Biochemist: The target is a DUF7344 domain-containing protein from Halomicroarcula.

Target sequence: MSNTTTVRSDGWGELAHLSANERYRLLASDRRRVLLDALKETTVPTALASLATEVAAREEGVDAGDDEAVERVAVTLHHNHLPRMEDADLLRYDATTNCVVAESVSME

Starting antibody Fv, numbered sequentially along each chain: VH: EVQLVESGPALVKPTQTLTLTCSFSGFSPPPSRVRISWIRQPPGKALEWLALIGLNDTPKYITYSSSLKTRLTISKDTSKSQVVLTMTNMDPVDTATYYCARSPGGYDASPAYFDLWGRGTLVTVSS VL: QPVLTQPPSASGTPGQRVTISCSGSSSIIGADFVSWYQQVPGTAPKLLIYGDDFRPSGVPDRFSGSKSATSASLAISGLQSEDEADYYCAADSDSLSSLVVFGGGTKLTVL

A model of the two together, with the target as the first chain:
């Protein structure tokens, strides 16, 4: 399943605790939407490198077999997307071990 | 009070290595997920992002401008409240004001969100 | 070619509204947030807008931001002489090898 441009309007129940503005900002990123879908199929703890590979595999135009491309995905997850999702109470990310260590809401 | 201060040589000869230090104060130890970037501006020209390092994370995800990646190294010493940038093989086109800037952590944790800037340090590269 | 495109200049008279654009692909502008910086000549940049349309404390409400999939805009209403400065947009990038990109800047002249 790869859907980098589609967000179900009623399928983001894991975001229900966010205001409309918070939800809009969170879902503005195509990569963050892909990451949310990938997390639904992941059990914690999971390594950032594994998530980056999974996100790269789901995105059009990214070669998941290219280590540099996957590392560029990982850089964006580490510095932007995972911290933003942690602040939205969707997960806990340990930046020193580079692991998602908890998912605090049902990913449906 | 919260500050960033850049320091380093004002004059560098072509081919030399530039070393710049960003000293931060008023947030030591740094809050979780705070990042420091280096940004430069040639005289009369646009801002150019160079490199980013997280103050409370692993160095594995240090990242650089793609065009300058082979010439740049960023590192930190949080016990001294410092971030250091080195840039090898300096050329007259690298003459610029060099800034360090802070990206705060939190819900608005965008790498391009710089809420605090140093005053900048002019580095002239001339023979 | 620049990744984020701004007009090189803009102008207005005191009291008018001026809009400065920042254009890019949806993979840049639409992927995450745009921020805006004001730089008075000879000084460091100062944050004006973050998260596309939020003002930090201390920035007058006559500054506002907006964004579409391929363009961000900074609007300055009630233009004042001290607004004469350079203005830069910046964006996070998922689709480039550089995590942060700046626009080329817009020199605003207050007539």
């Amino acid at each position: 399943m790869s859907n980098t441009t589609t967000v179900r309007s009623d399928g983001w129940g894991e975001l229900a605790h966010l205001s409309a503005n918070e939800r809009y900002r969170l879902l503005a990123s195509d990569r963050r939407r892909v990451l949310l879908d990938a997390l639904k199929e992941t059990t914690v703890p999971t390594a950032l490198a594994s998530l980056a590979t999974e996100v790269a595999a789901r995105e059009e135009g990214v070669d998941a077999g290219d280590d540099e491309a996957v590392e560029r995905v990982a850089v964006t997850l580490h510095h932007n997307h995972l911290p933003r999702m942690e602040d939205a109470d969707l997960l806990r990310y340990d930046a020193t071990t580079n692991c998602v260590v908890a998912e605090s809401v049902s990913m449906e | 009070e919260v500050q960033l201060v850049e320091s380093g040589p004002a004059l560098v000869k072509p081919t030399q290595t530039l070393t710049l230090t960003c000293s931060f104060s008023g947030f030591s130890p740094p809050p979780s997920r705070v990042r420091i970037s280096w940004i430069r501006q040639p005289p009369g020209k646009a801002l150019e992002w160079l490199a980013l390092i997280g103050l409370n994370d692993t160095p594995k995800y240090i990242t650089y401008s793609s065009s300058l990646k082979t010439r740049l190294t960023i590192s930190k010493d949080t016990s001294k409240s410092q971030v250091v940038l080195t840039m090898t093989n300096m050329d007259p086109v690298d003459t610029a004001t060099y800034y360090c800037a802070r990206s705060p952590g939190g819900y608005d944790a965008s790498p391009a969100y710089f809420d605090l800037w140093g005053r900048g340090t002019l580095v002239t590269v001339s023979s | 070619q620049p990744v984020l495109t701004q007009p090189p200049s803009a102008s207005g008279t005191p009291g008018q509204r001026v809009t400065i654009s920042c254009s890019g692909s949806s993979s840049i502008i639409g992927a995450d947030f745009v921020s805006w910086y004001q730089q008075v000549p000879g000084t460091a940049p100062k944050l004006l807008i973050y998260g596309d349309d939020f003002r930090p404390s201390g920035v007058p409400d006559r500054f506002s931001g907006s964004k579409s999939a391929t363009s961000a805009s900074l609007a300055i209403s009630g233009l004042q002489s001290e607004d004469e400065a350079d203005y830069y947009c910046a964006a996070d990038s998922d689709s480039l090898s550089s995590l942060v990109v700046f626009g080329g800047g817009t020199k605003l002249t207050v007539l």

Structural biologist: Every structure here, and every gain, loss or tie, is a computed estimate rather than a measurement.

Biochemist: What do heavy-chain P111L in CDR-H3 and light-chain D92A in CDR-L3 do?

Structural biologist: Predicted affinity holds about level, so the starting design remains the baseline. Heavy-chain Pro111 packs against target His79 and Asn80, whereas leucine keeps only His79. Light-chain Asp92 merely grazes the target, so alanine probably has little to lose.

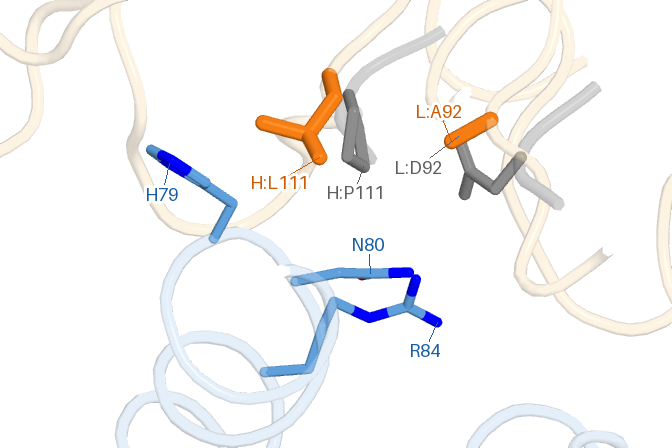
Heavy-chain P111L and light-chain D92A near target His79, Asn80 and Arg84, with old side chains gray, new ones orange and target residues blue. In every panel, a dashed line is a polar contact in that particular model; the text goes by what most predictions agree on, which may be fewer bonds.

Biochemist: How about light-chain F33I in CDR-L1 with F54W in CDR-L2?

Structural biologist: That mutant ranks about the same and is set aside. Light-chain Phe33 rests against target Arg25 and Arg84, while isoleucine only brushes Arg84. Light-chain Trp54 loses the phenylalanine's faint contacts. New polar contacts from the heavy chain may compensate.

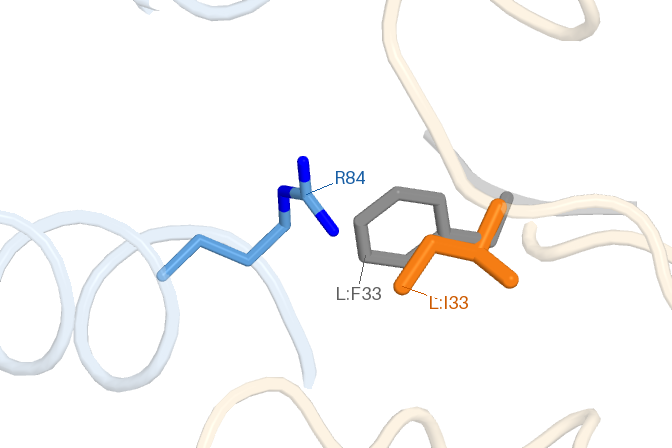
Light-chain F33I beside target Arg84, with the old binder laid onto the new pose.

Biochemist: And heavy-chain G106Y with D108F, both in CDR-H3?

Structural biologist: The prediction hardly moves, and neither is kept. Heavy-chain Gly106 loses its backbone hydrogen bond to target Asp87, which both new rings only skim. That bond seems dispensable, and the added bulk finds little to pack against.

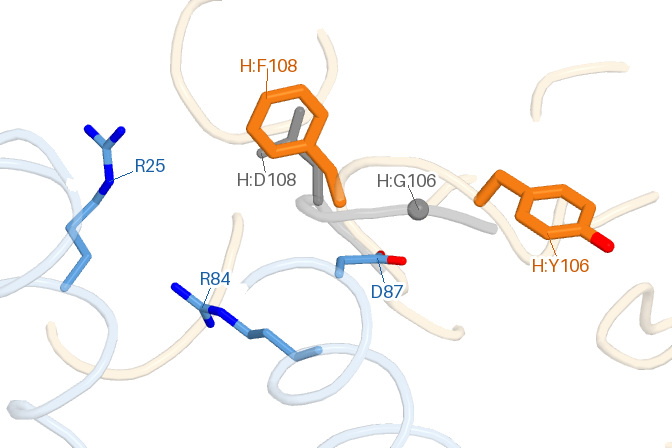
Heavy-chain G106Y and D108F near target Arg25, Arg84 and Asp87.

Biochemist: What happens with heavy-chain Y107M in CDR-H3 and light-chain F33Y?

Structural biologist: Predicted binding is essentially unchanged, so the baseline stands. Methionine gives up heavy-chain Tyr107's packing on target Glu22 and Ala88 and its backbone bond to Asp87. Light-chain Tyr33 preserves the ring contacts with target Arg25 and Arg84. The contacts don't explain why the losses cost so little.

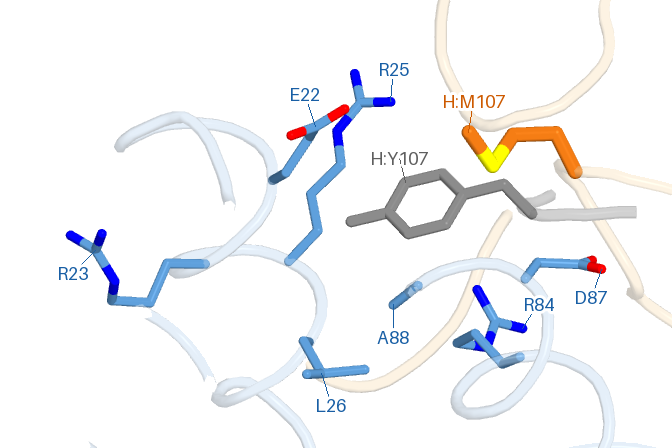
Heavy-chain Y107M amid target residues including Glu22, Asp87 and Ala88.

Biochemist: What about heavy-chain R33G in CDR-H1 with L52G in CDR-H2?

Structural biologist: Predicted affinity falls sharply, and both are discarded. Heavy-chain Arg33 packs on target Pro83 and forms salt bridges with Glu86 and Asp87, while heavy-chain Leu52 lies against target His79. The glycines replace none of this and may loosen the loops. I can't divide the blame between them.

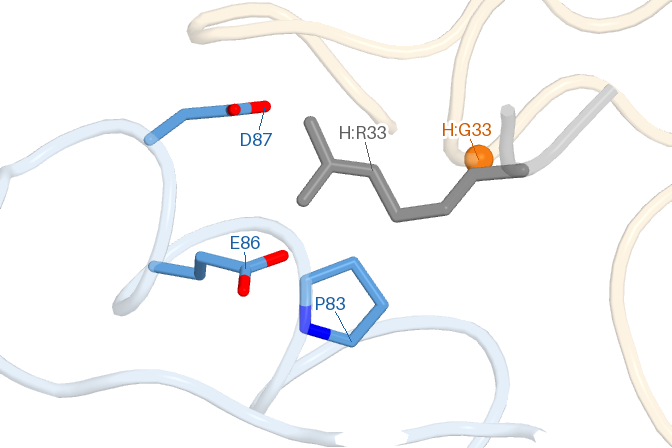
Heavy-chain R33G near target Pro83, Glu86 and Asp87.

Biochemist: How do heavy-chain G54P and Y61R in CDR-H2 fare?

Structural biologist: They rank worse and are dropped. Heavy-chain Tyr61 nestles among target Leu48, Ala74, Val75, His78 and Asn98. Arginine gains a salt bridge to target Glu71 but loses Ala74 and Val75, and heavy-chain Pro54 adds packing on target His79. This partly hydrophobic patch may prefer a ring, though proline could also strain the loop.

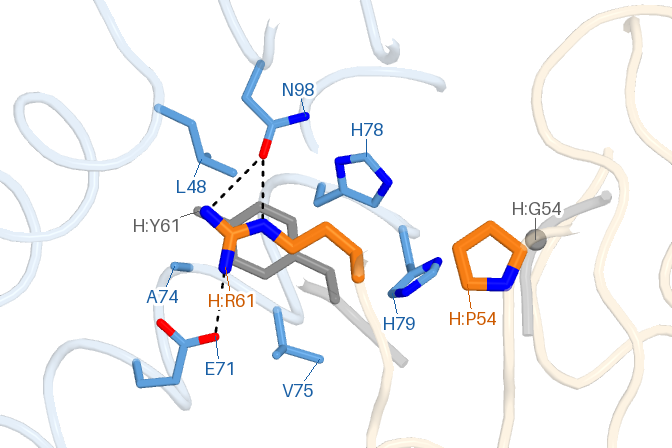
Heavy-chain G54P and Y61R with target residues including Glu71, Val75 and His79.

Biochemist: Suppose heavy-chain P111L is paired with light-chain F54Y?

Structural biologist: It ties with the baseline in the prediction, so neither stays. Heavy-chain Leu111 again holds target His79 and releases Asn80. Light-chain Tyr54 makes no lasting contact, where phenylalanine only grazed target Asn21 and Arg25, so that position looks peripheral.

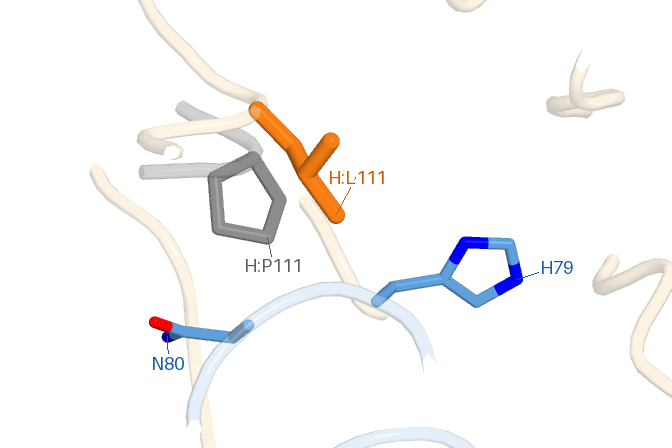
Heavy-chain P111L beside target His79 and Asn80.

Biochemist: And heavy-chain G106S with light-chain L99G in CDR-L3?

Structural biologist: The modelled interface deteriorates greatly, and both are rejected. Light-chain Leu99 covers target Val75, Thr76 and His79, which glycine cannot reach. Heavy-chain Ser106 loses the backbone bond to target Asp87, but so did tyrosine without evident harm. I therefore suspect the missing leucine, although it isn't changed alone.

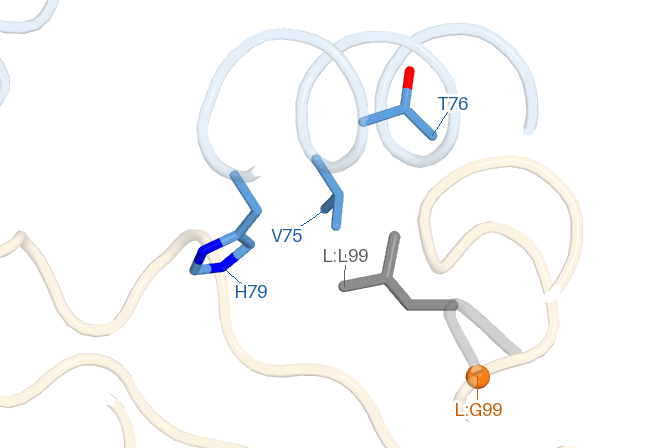
Light-chain L99G near target Val75, Thr76 and His79.

Biochemist: What comes of heavy-chain R35E in CDR-H1 and light-chain D32Q in CDR-L1?

Structural biologist: The pair is predicted to diminish binding and isn't kept. Heavy-chain Arg35 packs on target His79 and hydrogen-bonds to its backbone, whereas glutamate pairs with target Arg84. Light-chain Gln32 trades the aspartate's salt bridges to target Arg32 and Arg84, and its bond to Asn80, for packing on Thr76. The pose shifts, and CDR-H2 loses contacts with target His78 and His79, perhaps because an anchor is gone.

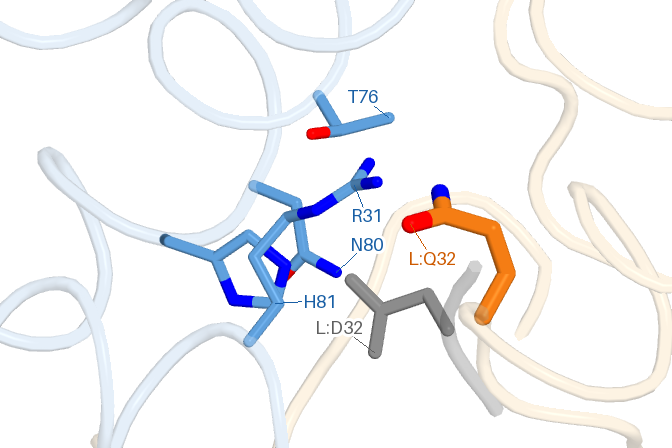
Light-chain D32Q near target Arg31, Thr76, Asn80 and His81, with the old binder laid onto the new pose.

Biochemist: How about heavy-chain P111V with light-chain S93D in CDR-L3?

Structural biologist: That mutant comes out behind in the prediction, so the baseline holds. Heavy-chain Val111 retains only target His79, like the tolerated leucine. Light-chain Asp93 loses serine's slight touch on target Thr76, and light-chain Asp32 and Asp94 lose salt bridges to target Arg32 and Arg31. The extra negative charge may unsettle these loops, though valine could contribute.

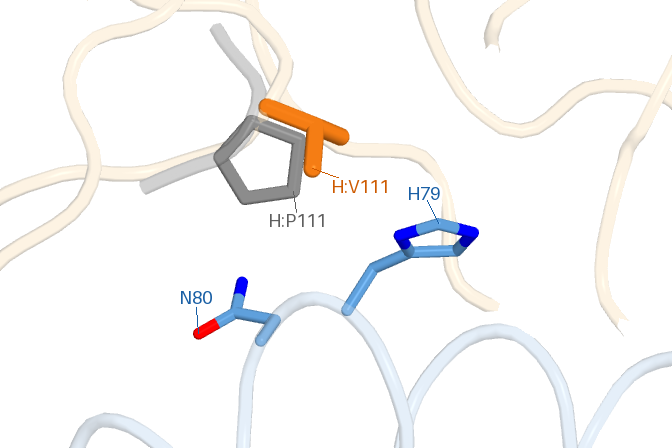
Heavy-chain P111V beside target His79 and Asn80.

Biochemist: What do heavy-chain L52R and Y61L do together?

Structural biologist: They rank far worse and are left behind. Heavy-chain Arg52 scarcely reaches target His79, where leucine packed. Heavy-chain Leu61 keeps target Leu48, Val75 and His78 but loses Ala74 and Asn98. Both substitutions thin the packing around the target's adjacent histidines, a plausible cause.

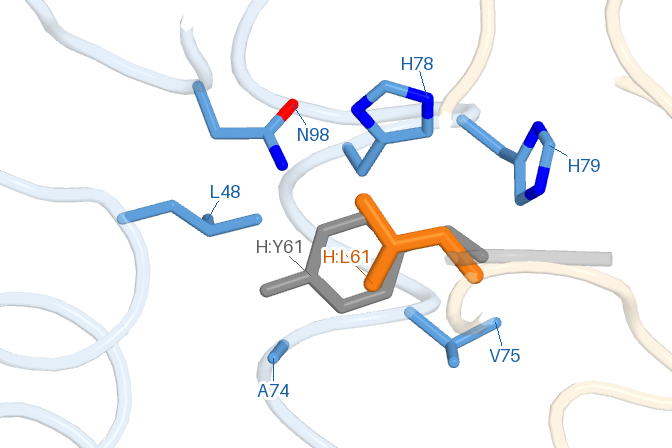
Heavy-chain Y61L among target Leu48, Ala74, Val75, His78, His79 and Asn98.

Biochemist: And heavy-chain Y61F with light-chain F54W?

Structural biologist: Predicted affinity is about the same, and the baseline is retained. Heavy-chain Phe61 still packs on target Leu48, His78 and Asn98, though not Ala74 or Val75, while light-chain Trp54 only brushes target Arg25. The tyrosine's hydroxyl looks optional, and losing Ala74 and Val75 seems insufficient to explain the earlier declines.

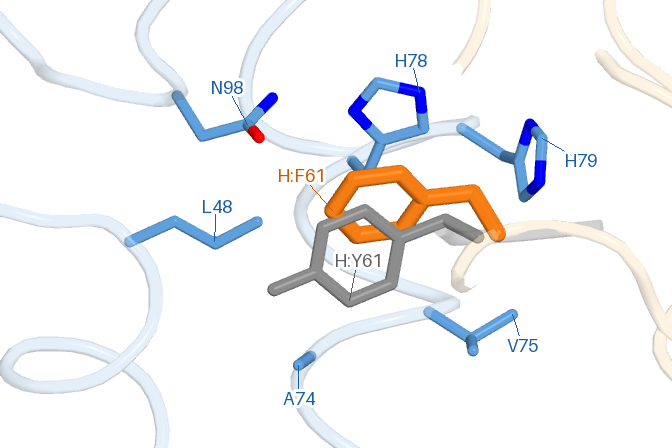
Heavy-chain Y61F with target residues including Leu48, His78 and Asn98.

Biochemist: What about light-chain G30A in CDR-L1 with D92F?

Structural biologist: The modelled interface improves, and this mutant becomes the baseline. Light-chain Ala30 grazes target Ala28, as glycine did. Light-chain Phe92 packs against target Thr76, Asn80 and His81, where aspartate only skimmed Asn80 and Arg84. The mutant with alanine at 92 was neutral, so filling space probably matters more than removing charge, although G30A may help too.

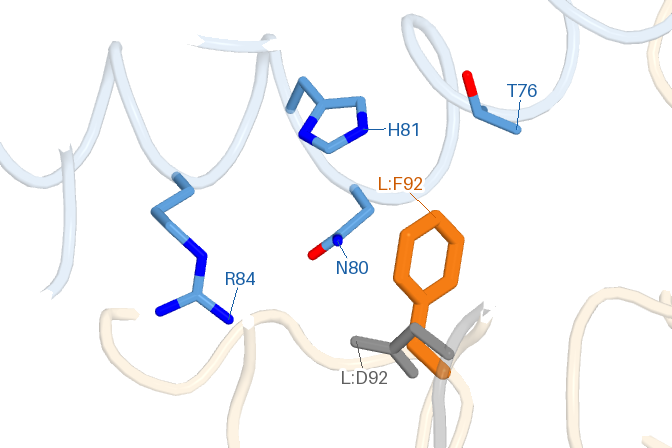
Light-chain D92F near target Thr76, Asn80, His81 and Arg84.

Biochemist: On that baseline, what do heavy-chain D108R and light-chain D32N do?

Structural biologist: They are predicted to boost binding, and both are carried forward. Heavy-chain Asp108 had no stable contact, but arginine makes a salt bridge and a backbone hydrogen bond with target Asp87, despite the like charge of target Arg84 nearby. Light-chain Asn32 gives up the salt bridges to target Arg32 and Arg84 yet keeps the Asn80 bond that glutamine lost. Heavy-chain Arg33 leaves target Pro83 and Asp87 for Tyr93 and Ala95. The new charge pair may drive the gain, but neither substitution is isolated.

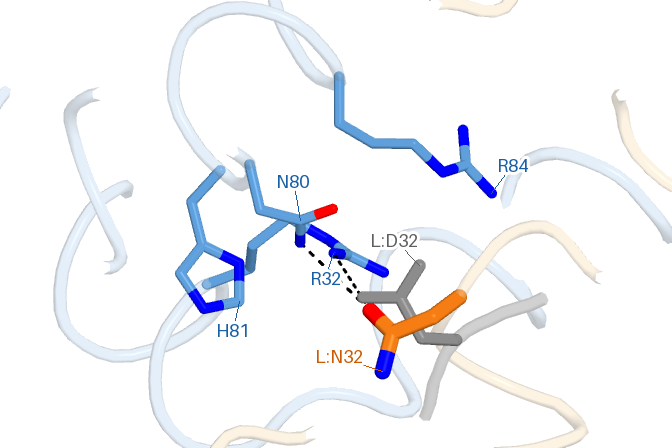
Light-chain D32N near target Arg32, Asn80, His81 and Arg84.

Biochemist: Which design is best overall?

Structural biologist: That last one, with heavy-chain D108R and light-chain G30A, D32N and D92F. It ranks better than the start, and its predicted interface is confident.

Final sequence: VH: EVQLVESGPALVKPTQTLTLTCSFSGFSPPPSRVRISWIRQPPGKALEWLALIGLNDTPKYITYSSSLKTRLTISKDTSKSQVVLTMTNMDPVDTATYYCARSPGGYRASPAYFDLWGRGTLVTVSS VL: QPVLTQPPSASGTPGQRVTISCSGSSSIIAANFVSWYQQVPGTAPKLLIYGDDFRPSGVPDRFSGSKSATSASLAISGLQSEDEADYYCAAFSDSLSSLVVFGGGTKLTVL

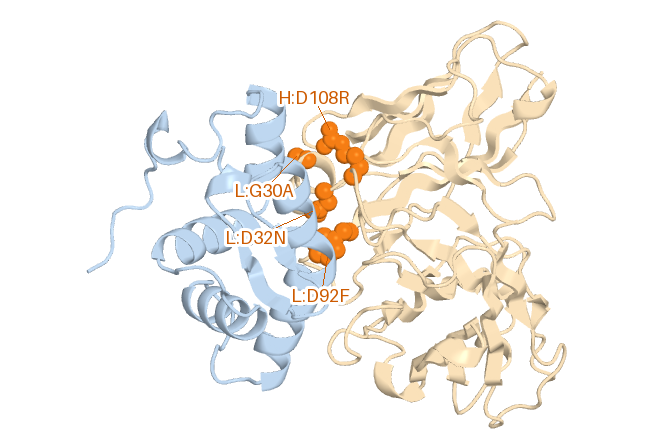
The whole final complex, with the target pale blue, the binder pale orange and side chains that differ from the start as orange spheres.

Biochemist: So what does this target want from a binder?

Structural biologist: The predictions favor close packing along the target's helical surface from Val75 to His81, bearing in mind that every substitution came paired. That means an aromatic ring at heavy-chain 61 and light-chain 92, and leucines at heavy-chain 52 and light-chain 99, with heavy-chain Arg35 holding target His79.

Around that core, they favor arginines at heavy-chain 33 and 108 for target Glu86 and Asp87, light-chain Asp94 for target Arg31, and a short hydrogen-bonding side chain at light-chain 32 for target Asn80. Light-chain 33 and 54 and heavy-chain 107 appear forgiving.

They argue against stripping the contacting leucines or arginines to glycine, putting arginine at heavy-chain 52, removing the ring at heavy-chain 61, or placing acids at heavy-chain 35 or light-chain 93.